# Side-chain swaps in a nanobody against a PriB/PriC domain protein

Target sequence: MRLDQIQQMIDKYVEAELAVLEGKSITFNGRNVTRENLAEIRKGREYWEERLSKVQRQQAHQNASGRFKLVRF

Starting nanobody (VHH): DVQLVESGGGVVQPGGSLRLSCVASGYTISSYVMGWYRQAPGKEREKVAHILPSGYAFYADSAKGRFTISRDESKNTVYLQMNSLRPEDTAAYYCRAANLSRYELYWGQGTLVTVSS

Predicted starting complex, target first:
């Protein structure tokens, strides 16, 4: 999974968290979620943030030769 | 207590540019999702852009290609560079800080942007 796809997943969760934190009720992943679901939404975001961190460490290691290599699908 | 102070608004002609600033106090912005929102008279407040603690930025469709959000942690400040301004961009612009770990939201008082001939 590419960095930009992982980042898009993170943003979807951030948007959901922000909306419910403001007191809104939204449809997220086929469910209606509210402020009562904040902890569940946060866990989903943290999952994708951990995946991002792993990919970034892999890219930093690969860039030790002074070149950045973009990984895509 | 967290405070956000916006500045840089004003009157500008169509096609012009403005740079808004949002200075934060009472906390460091490094752990916050910082965002810019706007509200035109008689309309609902809408997101313009936000920047994550990682530095990754997201934009509303109306802002893409014209506006750039950025931050300077050494000055505890978030910016909105607005280029190619249009009359439809006329609004009060608000800074917002959100800490998603602490479930906190803070709003600034706003700075007025008027785009007119």
């Amino acid at each position: 999974m590419r960095l930009d796809q992982i980042q898009q997943m993170i943003d979807k969760y951030v948007e959901a968290e922000l909306a419910v934190l403001e007191g809104k009720s939204i449809t997220f992943n086929g469910r209606n979620v509210t402020r009562e679901n904040l902890a569940e939404i946060r866990k989903g975001r943290e999952y994708w943030e951990e995946r991002l961190s792993k990919v970034q460490r892999q890219q930093a290691h690969q860039n030790a030769s002074g070149r950045f290599k973009l990984v895509r699908f | 207590d967290v405070q956000l102070v916006e500045s840089g608004g004003g009157v500008v002609q169509p096609g012009g540019s403005l740079r808004l600033s949002c200075v934060a106090s009472g906390y460091t912005i490094s752990s916050y999702v910082m965002g810019w929102y706007r509200q035109a008279p008689g309309k609902e407040r809408e997101k313009v852009a936000h920047i994550l603690p990682s530095g990754y930025a997201f934009y509303a469709d109306s802002a893409k290609g014209r506006f750039t959000i950025s931050r300077d942690e050494s000055k505890n400040t978030v910016y909105l560079q607005m280029n190619s301004l249009r009359p439809e961009d006329t609004a009060a612009y608000y800074c917002r800080a959100a800490n998603l770990s602490r479930y906190e939201l803070y709003w600034g008082q706003g700075t007025l942007v008027t785009v007119s001939s």

The target was a primosomal replication protein PriB/PriC domain protein from Gammaproteobacteria, possibly just one domain of it. The starting site was helical, with hydrophobic Val14, Leu18, Leu21 and Leu38 set among acidic Asp11, Glu15, Glu17 and Glu22 and basic Arg42 and Arg45. The nanobody met it with CDR2, CDR3 and framework Lys47. Numbering is sequential along each chain, not by an antibody scheme.

All structures and effects here came from comparing predicted complexes, and none was measured. Each variant was judged against the parent, meaning the best design up to that point.

## Y56S/L105I

This pair was computed to be unfavorable. In the binder's CDR2, Tyr56 had rested against target Gln7, which the small serine only grazed. In CDR3, Ile105 kept target Leu21 but lost the contact Leu105 had made with Glu22. Hydrogen bonds to target Asp11 and Arg42 also disappeared, and neither swap could be blamed alone.

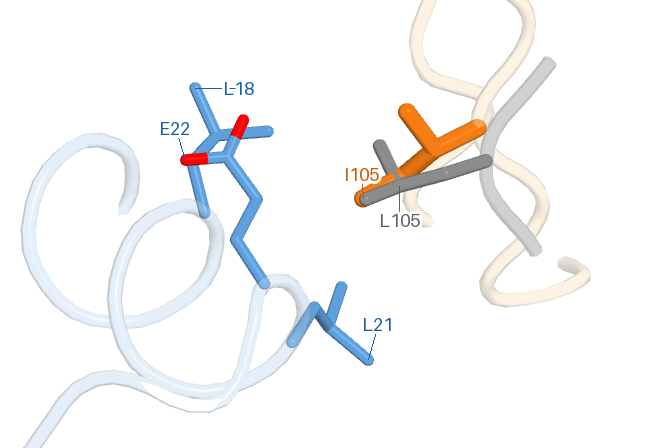
L105I, with the old side chain in gray, the new one in orange and target Leu18, Leu21 and Glu22 in blue. The close-ups each come from a single predicted structure, whose polar contacts are dashed; a bond that most other predictions lack is treated as absent in the text.

## F58W/L100Y

The computed effect of F58W/L100Y was strongly unfavorable, and the complex could no longer be placed reliably. Binder Phe58 in CDR2 had lain against target Asp11, while Leu100 in CDR3 had nestled among target Val14, Glu17, Leu18 and Arg45. Both replacements were bulkier, so crowding at either position was plausible.

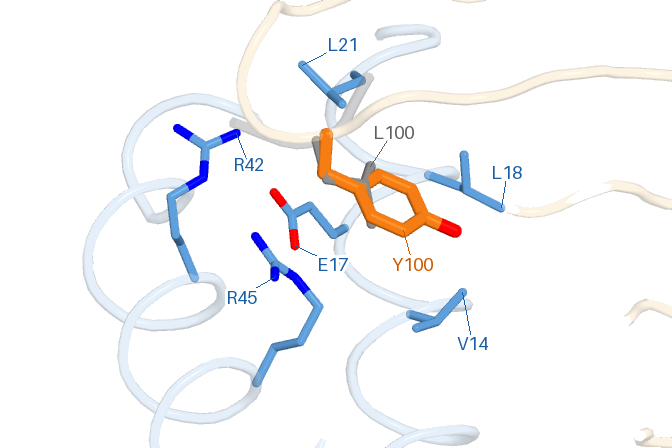
L100Y beside target Val14, Glu17, Leu18, Leu21, Arg42 and Arg45.

## L100V/Y103L/E104N

These CDR3 swaps were also computed to be strongly unfavorable, leaving no trustworthy binding geometry. Valine shortened the side chain at binder position 100, and leucine replaced the Tyr103 ring that had covered target Leu38 and Arg42. Binder Glu104 had only brushed target Leu21, so lost packing at the other two positions seemed the likelier cause.

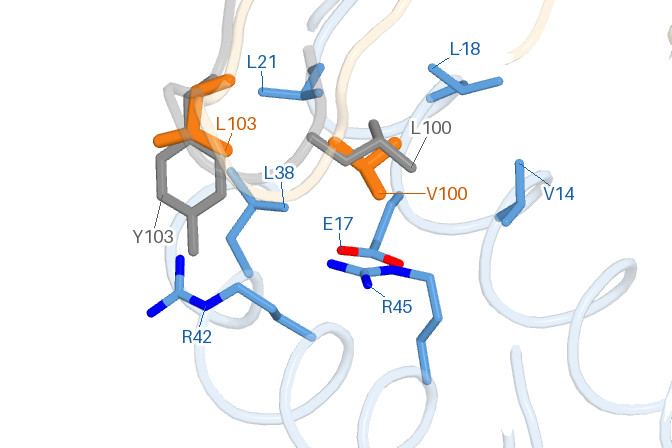
L100V and Y103L near target Val14, Leu18, Leu38 and Arg42.

## L100Q

On its own, L100Q was computed to be unfavorable. The glutamine still touched target Glu17 and reached Leu38, but gave up Val14, Leu18 and Arg45. Binder Ser101 and Tyr103 also lost their hold on target Arg42. A polar amide was probably a poor substitute for leucine against this hydrophobic patch.

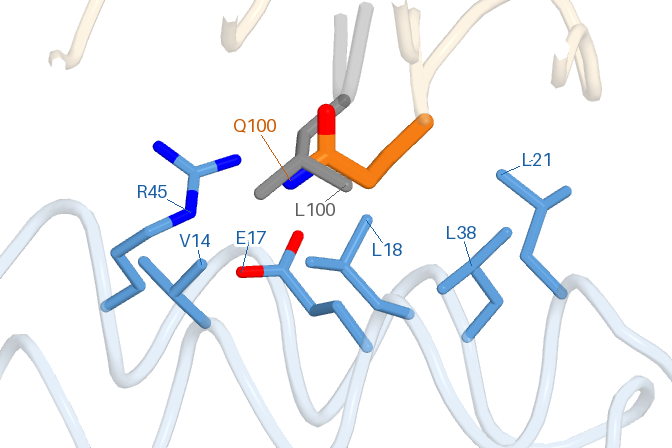
L100Q with target Val14, Glu17, Leu18, Leu38 and Arg45.

## Y56K/Y103N/L105E

This set came out roughly neutral in the computation. Binder Lys56 only skimmed target Asp11, Asn103 hardly reached Arg42, and Glu105 had no lasting partner. The nanobody repositioned, with its Lys47 trading a salt bridge to target Glu15 for one to Glu22, and its His50 moving a hydrogen bond from Asp11 to Glu15. The new polar contacts may have offset the lost packing.

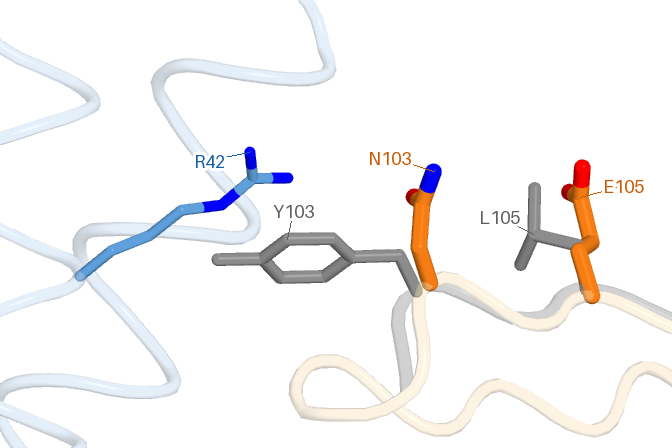
Y103N and L105E with target Arg42, the old binder laid onto the new pose.

## F58Y/S101T/L105A

No clear change was computed for F58Y/S101T/L105A. The ring at binder position 58 moved from target Asp11 to Glu15, and Ala105 still touched target Leu21, though not Glu22. Thr101 preserved the hydrogen bond to target Arg42, as one might expect of a bond made through the backbone.

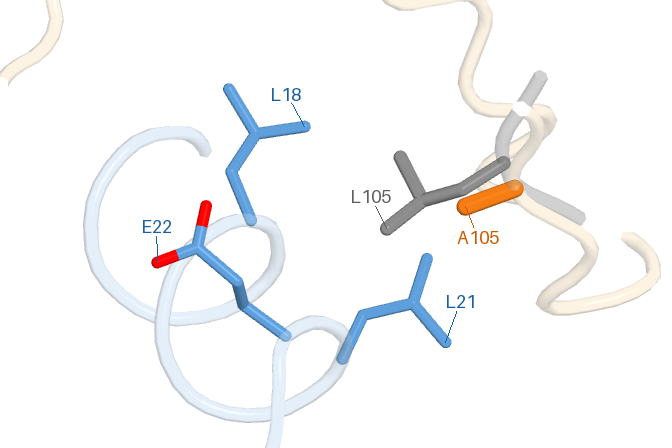
L105A facing target Leu18, Leu21 and Glu22.

## F58Y/L100A/E104R

Together these were computed to be highly unfavorable, with no dependable docking. Alanine removed most of the binder side chain that had reached target Val14 and Leu18, making it the main suspect. F58Y had just been tolerated in another combination, but the charge reversal at binder position 104 could not be excluded.

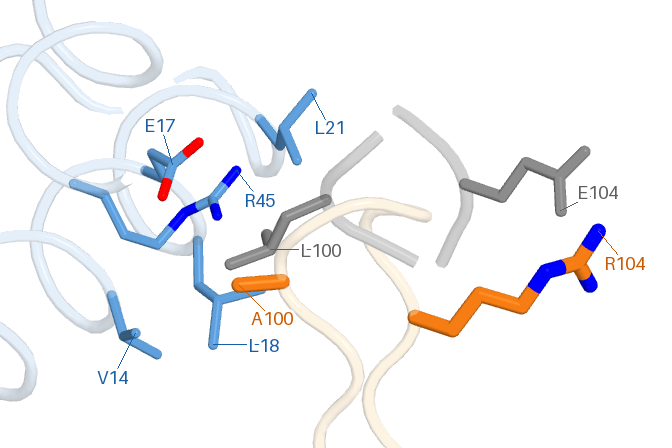
L100A and E104R near target Val14, Glu17, Leu18, Leu21 and Arg45.

## L52A/L100N/L105A

A large unfavorable effect was computed here too, and the binder's placement became uncertain. Its CDR2 Leu52 had shared target Val14 with Leu100, while Leu105 had covered Leu21. Replacing all of them with smaller or polar residues probably stripped away too much hydrophobic contact.

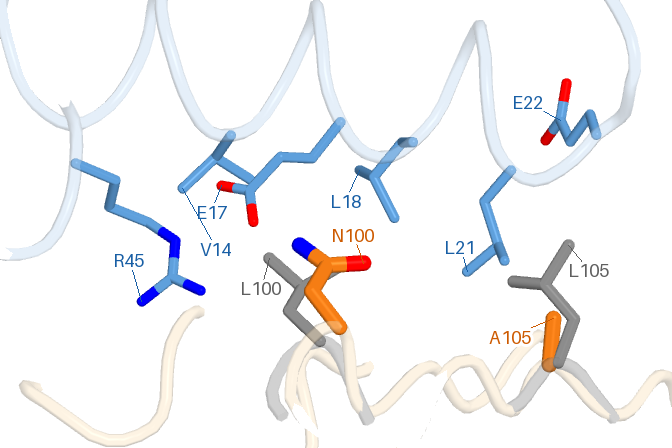
L100N and L105A near target Val14, Leu18, Leu21 and Glu22, the variant laid onto the earlier design's pose.

## L52R/L100A/Y103E

L52R/L100A/Y103E was computed to be strongly unfavorable and yielded no credible arrangement. Charged residues replaced the binder side chains that had lain on target Val14 and on Leu38 and Arg42. Because Leu100 was trimmed at the same time, the result said little about either new charge.

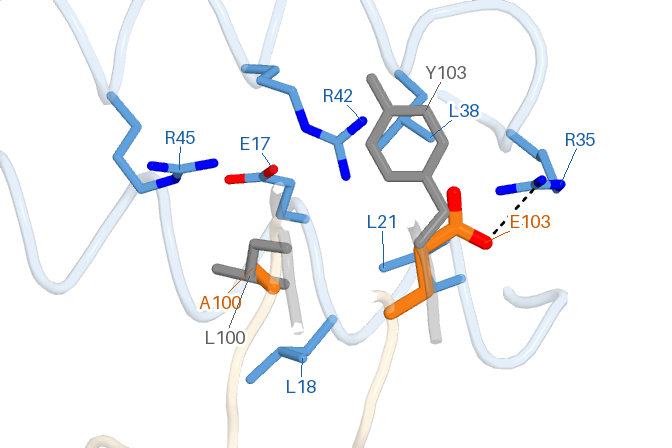
L100A and Y103E with target Leu18, Arg35, Leu38, Arg42 and Arg45.

## F58Y/A98S/E104A

The computed effect of these swaps was essentially neutral. Binder Tyr58 again leaned on target Glu15 instead of Asp11. In CDR3, Ser98 stayed as marginal to target Leu18 as alanine had been, and Ala104 lost a faint contact with Leu21. Binder Lys47 lost its salt bridge to Glu15, perhaps balanced by added CDR2 packing around target Gln8 and Asp11.

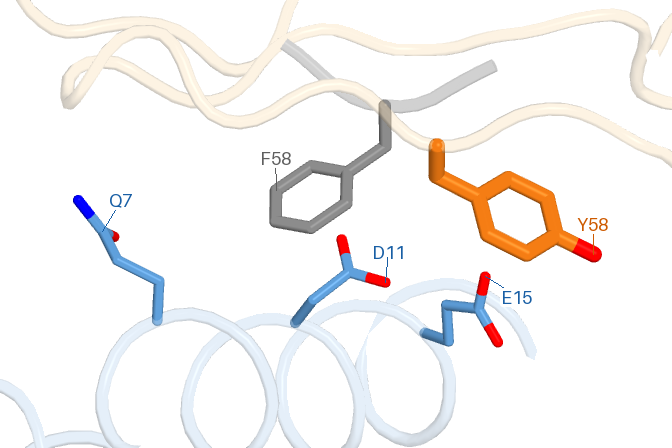
F58Y beside target Gln7, Asp11 and Glu15.

## L100Y

Alone, L100Y was computed to be strongly unfavorable, and no reliable complex emerged. This swap was therefore enough to account for the F58W/L100Y result. The space among target Val14, Glu17, Leu18 and Arg45 apparently suited a branched aliphatic chain far better than a long, rigid ring with a polar tip.

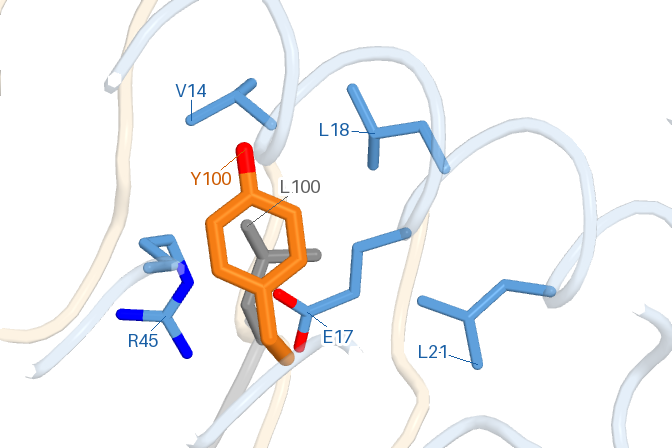
L100Y among target Val14, Glu17, Leu18, Leu21 and Arg45.

## E104R

E104R was computed to be favorable and became the new parent. Where the glutamate had brushed target Leu21, the arginine made no persistent contact, so its own interactions did not explain the gain. Elsewhere, binder Ser54 and Tyr103 formed hydrogen bonds to target Gln7 and Glu17 respectively, while Leu100 lost Leu18. The effect may have been indirect, through loop shape or longer-range electrostatics. It also strengthened the case against L100A in F58Y/L100A/E104R.

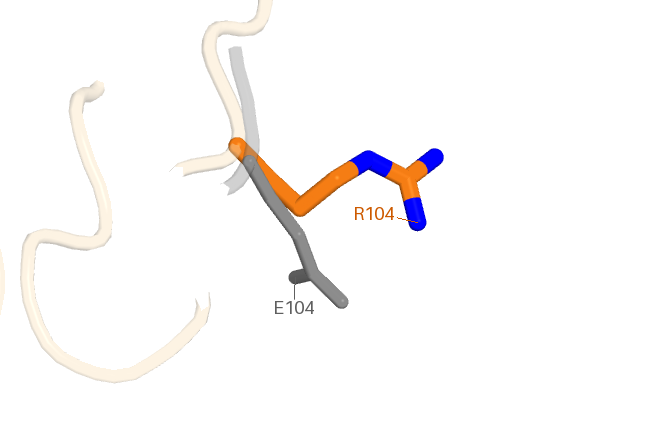
E104R, with no target residue close enough to be drawn.

## V33F/Y56H/F58L

Against the new parent, this trio was computed to be markedly unfavorable. Phe33 in the binder's CDR1 kept target Val14 and added Arg45, but the nanobody moved. Its His56 left target Asp4 and Gln7 for Glu49, Leu52, Ser53 and Gln56, and its Leu58 lost the ring's contacts with Gln8 and Asp11. Binder His50 lost Asp11 and Glu15, and binder Leu52 came off Val14. The new contacts apparently could not replace the original ones.

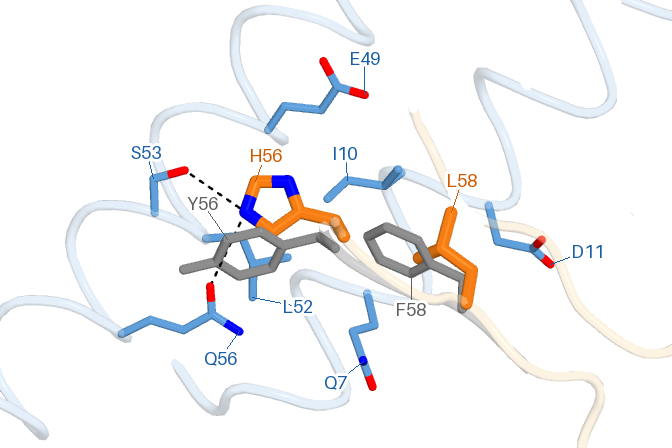
Y56H and F58L with target Gln7, Ile10, Asp11, Glu49, Leu52, Ser53 and Gln56, the old binder laid onto the new pose.

## V33I/L52N/F58N

The combination was computed to be unfavorable. Binder Ile33 stayed on target Val14, and both asparagines hydrogen-bonded to Asp11, with Asn58 also bonding to Glu15. However, position 52 no longer covered Val14, and binder Ser54 lost its bond to Gln7. Exposed hydrogen bonds compete with water and may not have repaid the lost hydrophobic packing.

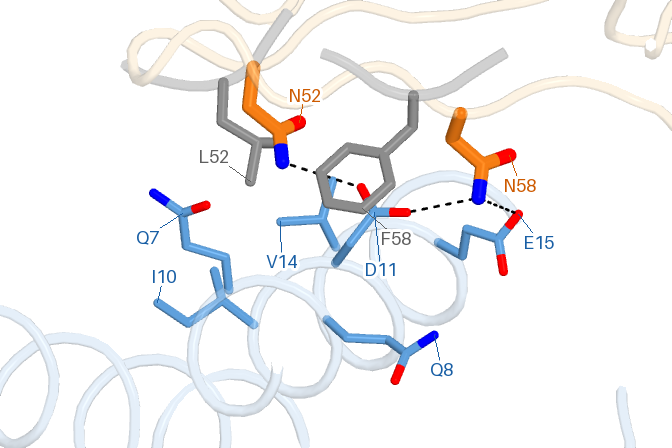
F58N and L52N near target Gln7, Asp11, Val14 and Glu15.

## F58Y/S101D/Y103E

These swaps were computed to be favorable, and all were carried forward. Binder Asp101 replaced a backbone hydrogen bond to target Arg42 with a salt bridge to Arg45, despite lying near Glu46. Glu103 gave up the tyrosine's contacts with target Glu17 and Leu21, but kept Leu38 and formed a salt bridge with Arg42. Tyr58 only grazed target Glu15.

The nanobody settled differently, bringing framework Tyr37 and Lys47 to target Glu22, although Lys47 also approached the positively charged Lys24. Matching acids to the target's arginines was the likeliest benefit, but no swap was isolated.

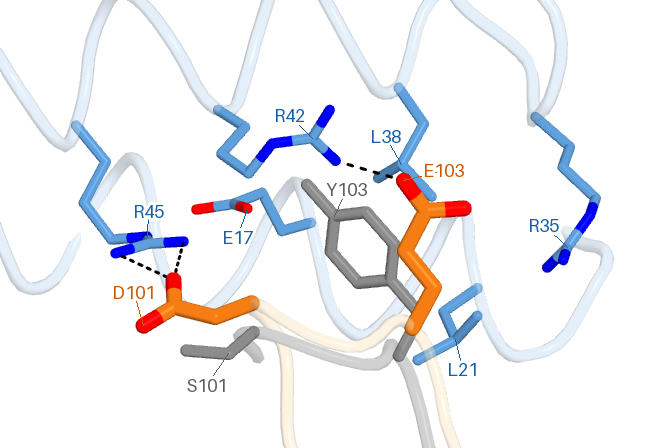
Y103E and S101D with target Arg35, Leu38, Arg42 and Arg45.

## I29V/Y32L

A favorable effect was computed for this CDR1 pair, which joined the parent. Neither position held a consistent target contact before or after. Binder Leu105 regained its contact with target Glu22, perhaps through a small adjustment of the loops, but the contacts offered no firm explanation.

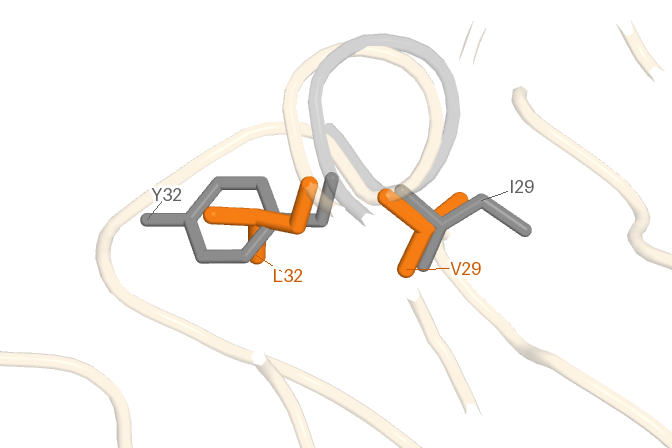
I29V and Y32L, with no target residue near enough to be drawn.

## Y56F

Y56F was computed to make little difference, so the parent kept its tyrosine. Either ring at this binder position only skirted target Asp11 and Glu15, suggesting that the hydroxyl contributed little in this orientation.

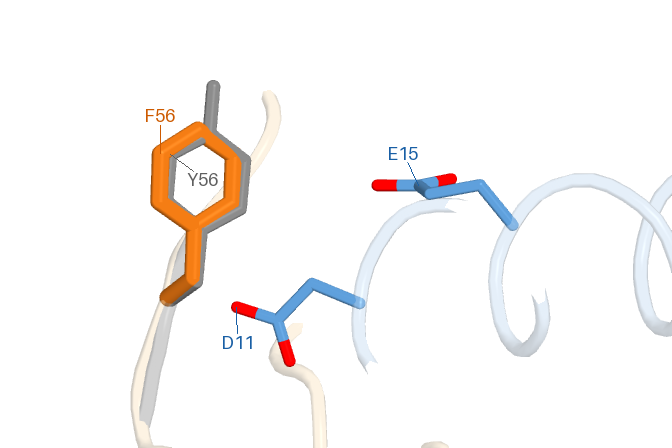
Y56F beside target Asp11 and Glu15.

## The resulting design

The best design carried I29V/Y32L/F58Y/S101D/Y103E/E104R. It was computed to be far more favorable than the start, with a confidently predicted interface.

Final sequence: DVQLVESGGGVVQPGGSLRLSCVASGYTVSSLVMGWYRQAPGKEREKVAHILPSGYAYYADSAKGRFTISRDESKNTVYLQMNSLRPEDTAAYYCRAANLDRERLYWGQGTLVTVSS

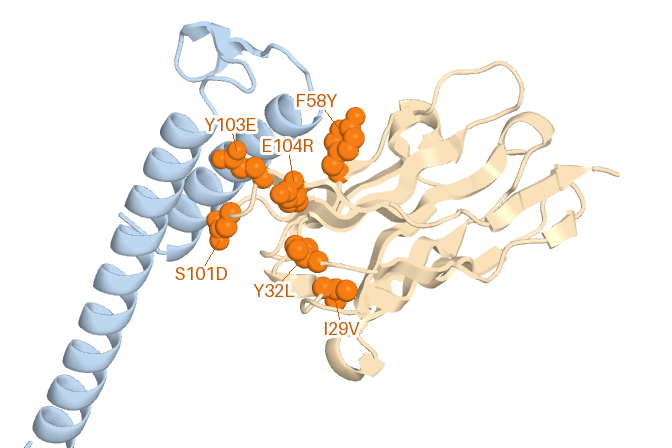
The whole final complex, with the target in pale blue, the binder in pale orange and the side chains that differ from the start as orange spheres.

## What this target wants from a binder

The predictions favored a hydrophobic center, above all leucine at binder position 100 against target Val14, Glu17 and Leu18. Glutamine and tyrosine were each unfavorable there alone, and every combination containing alanine, valine or asparagine there fared far worse. Binder Leu52 also covered Val14 and looked worth keeping, though it was never swapped alone. Leu105, over target Leu21 and Glu22, was more forgiving.

Around that center, the predictions favored complementary polar groups. In the final model, binder Asp101 paired with target Arg45, and Glu103 with Arg35 and Arg42. Target Glu22 took salt bridges from binder Lys47 and Arg96 and a hydrogen bond from Tyr37, while binder His50 and Ser54 hydrogen-bonded to Glu15 and Asp11 respectively. Arg104 and the Val29/Leu32 pair were favored without direct contact.

The changes to avoid, by these predictions, were replacing Leu100, trading the packing on target Val14 for polar contacts, and combinations that drew CDR2 away toward target Glu49 through Gln56.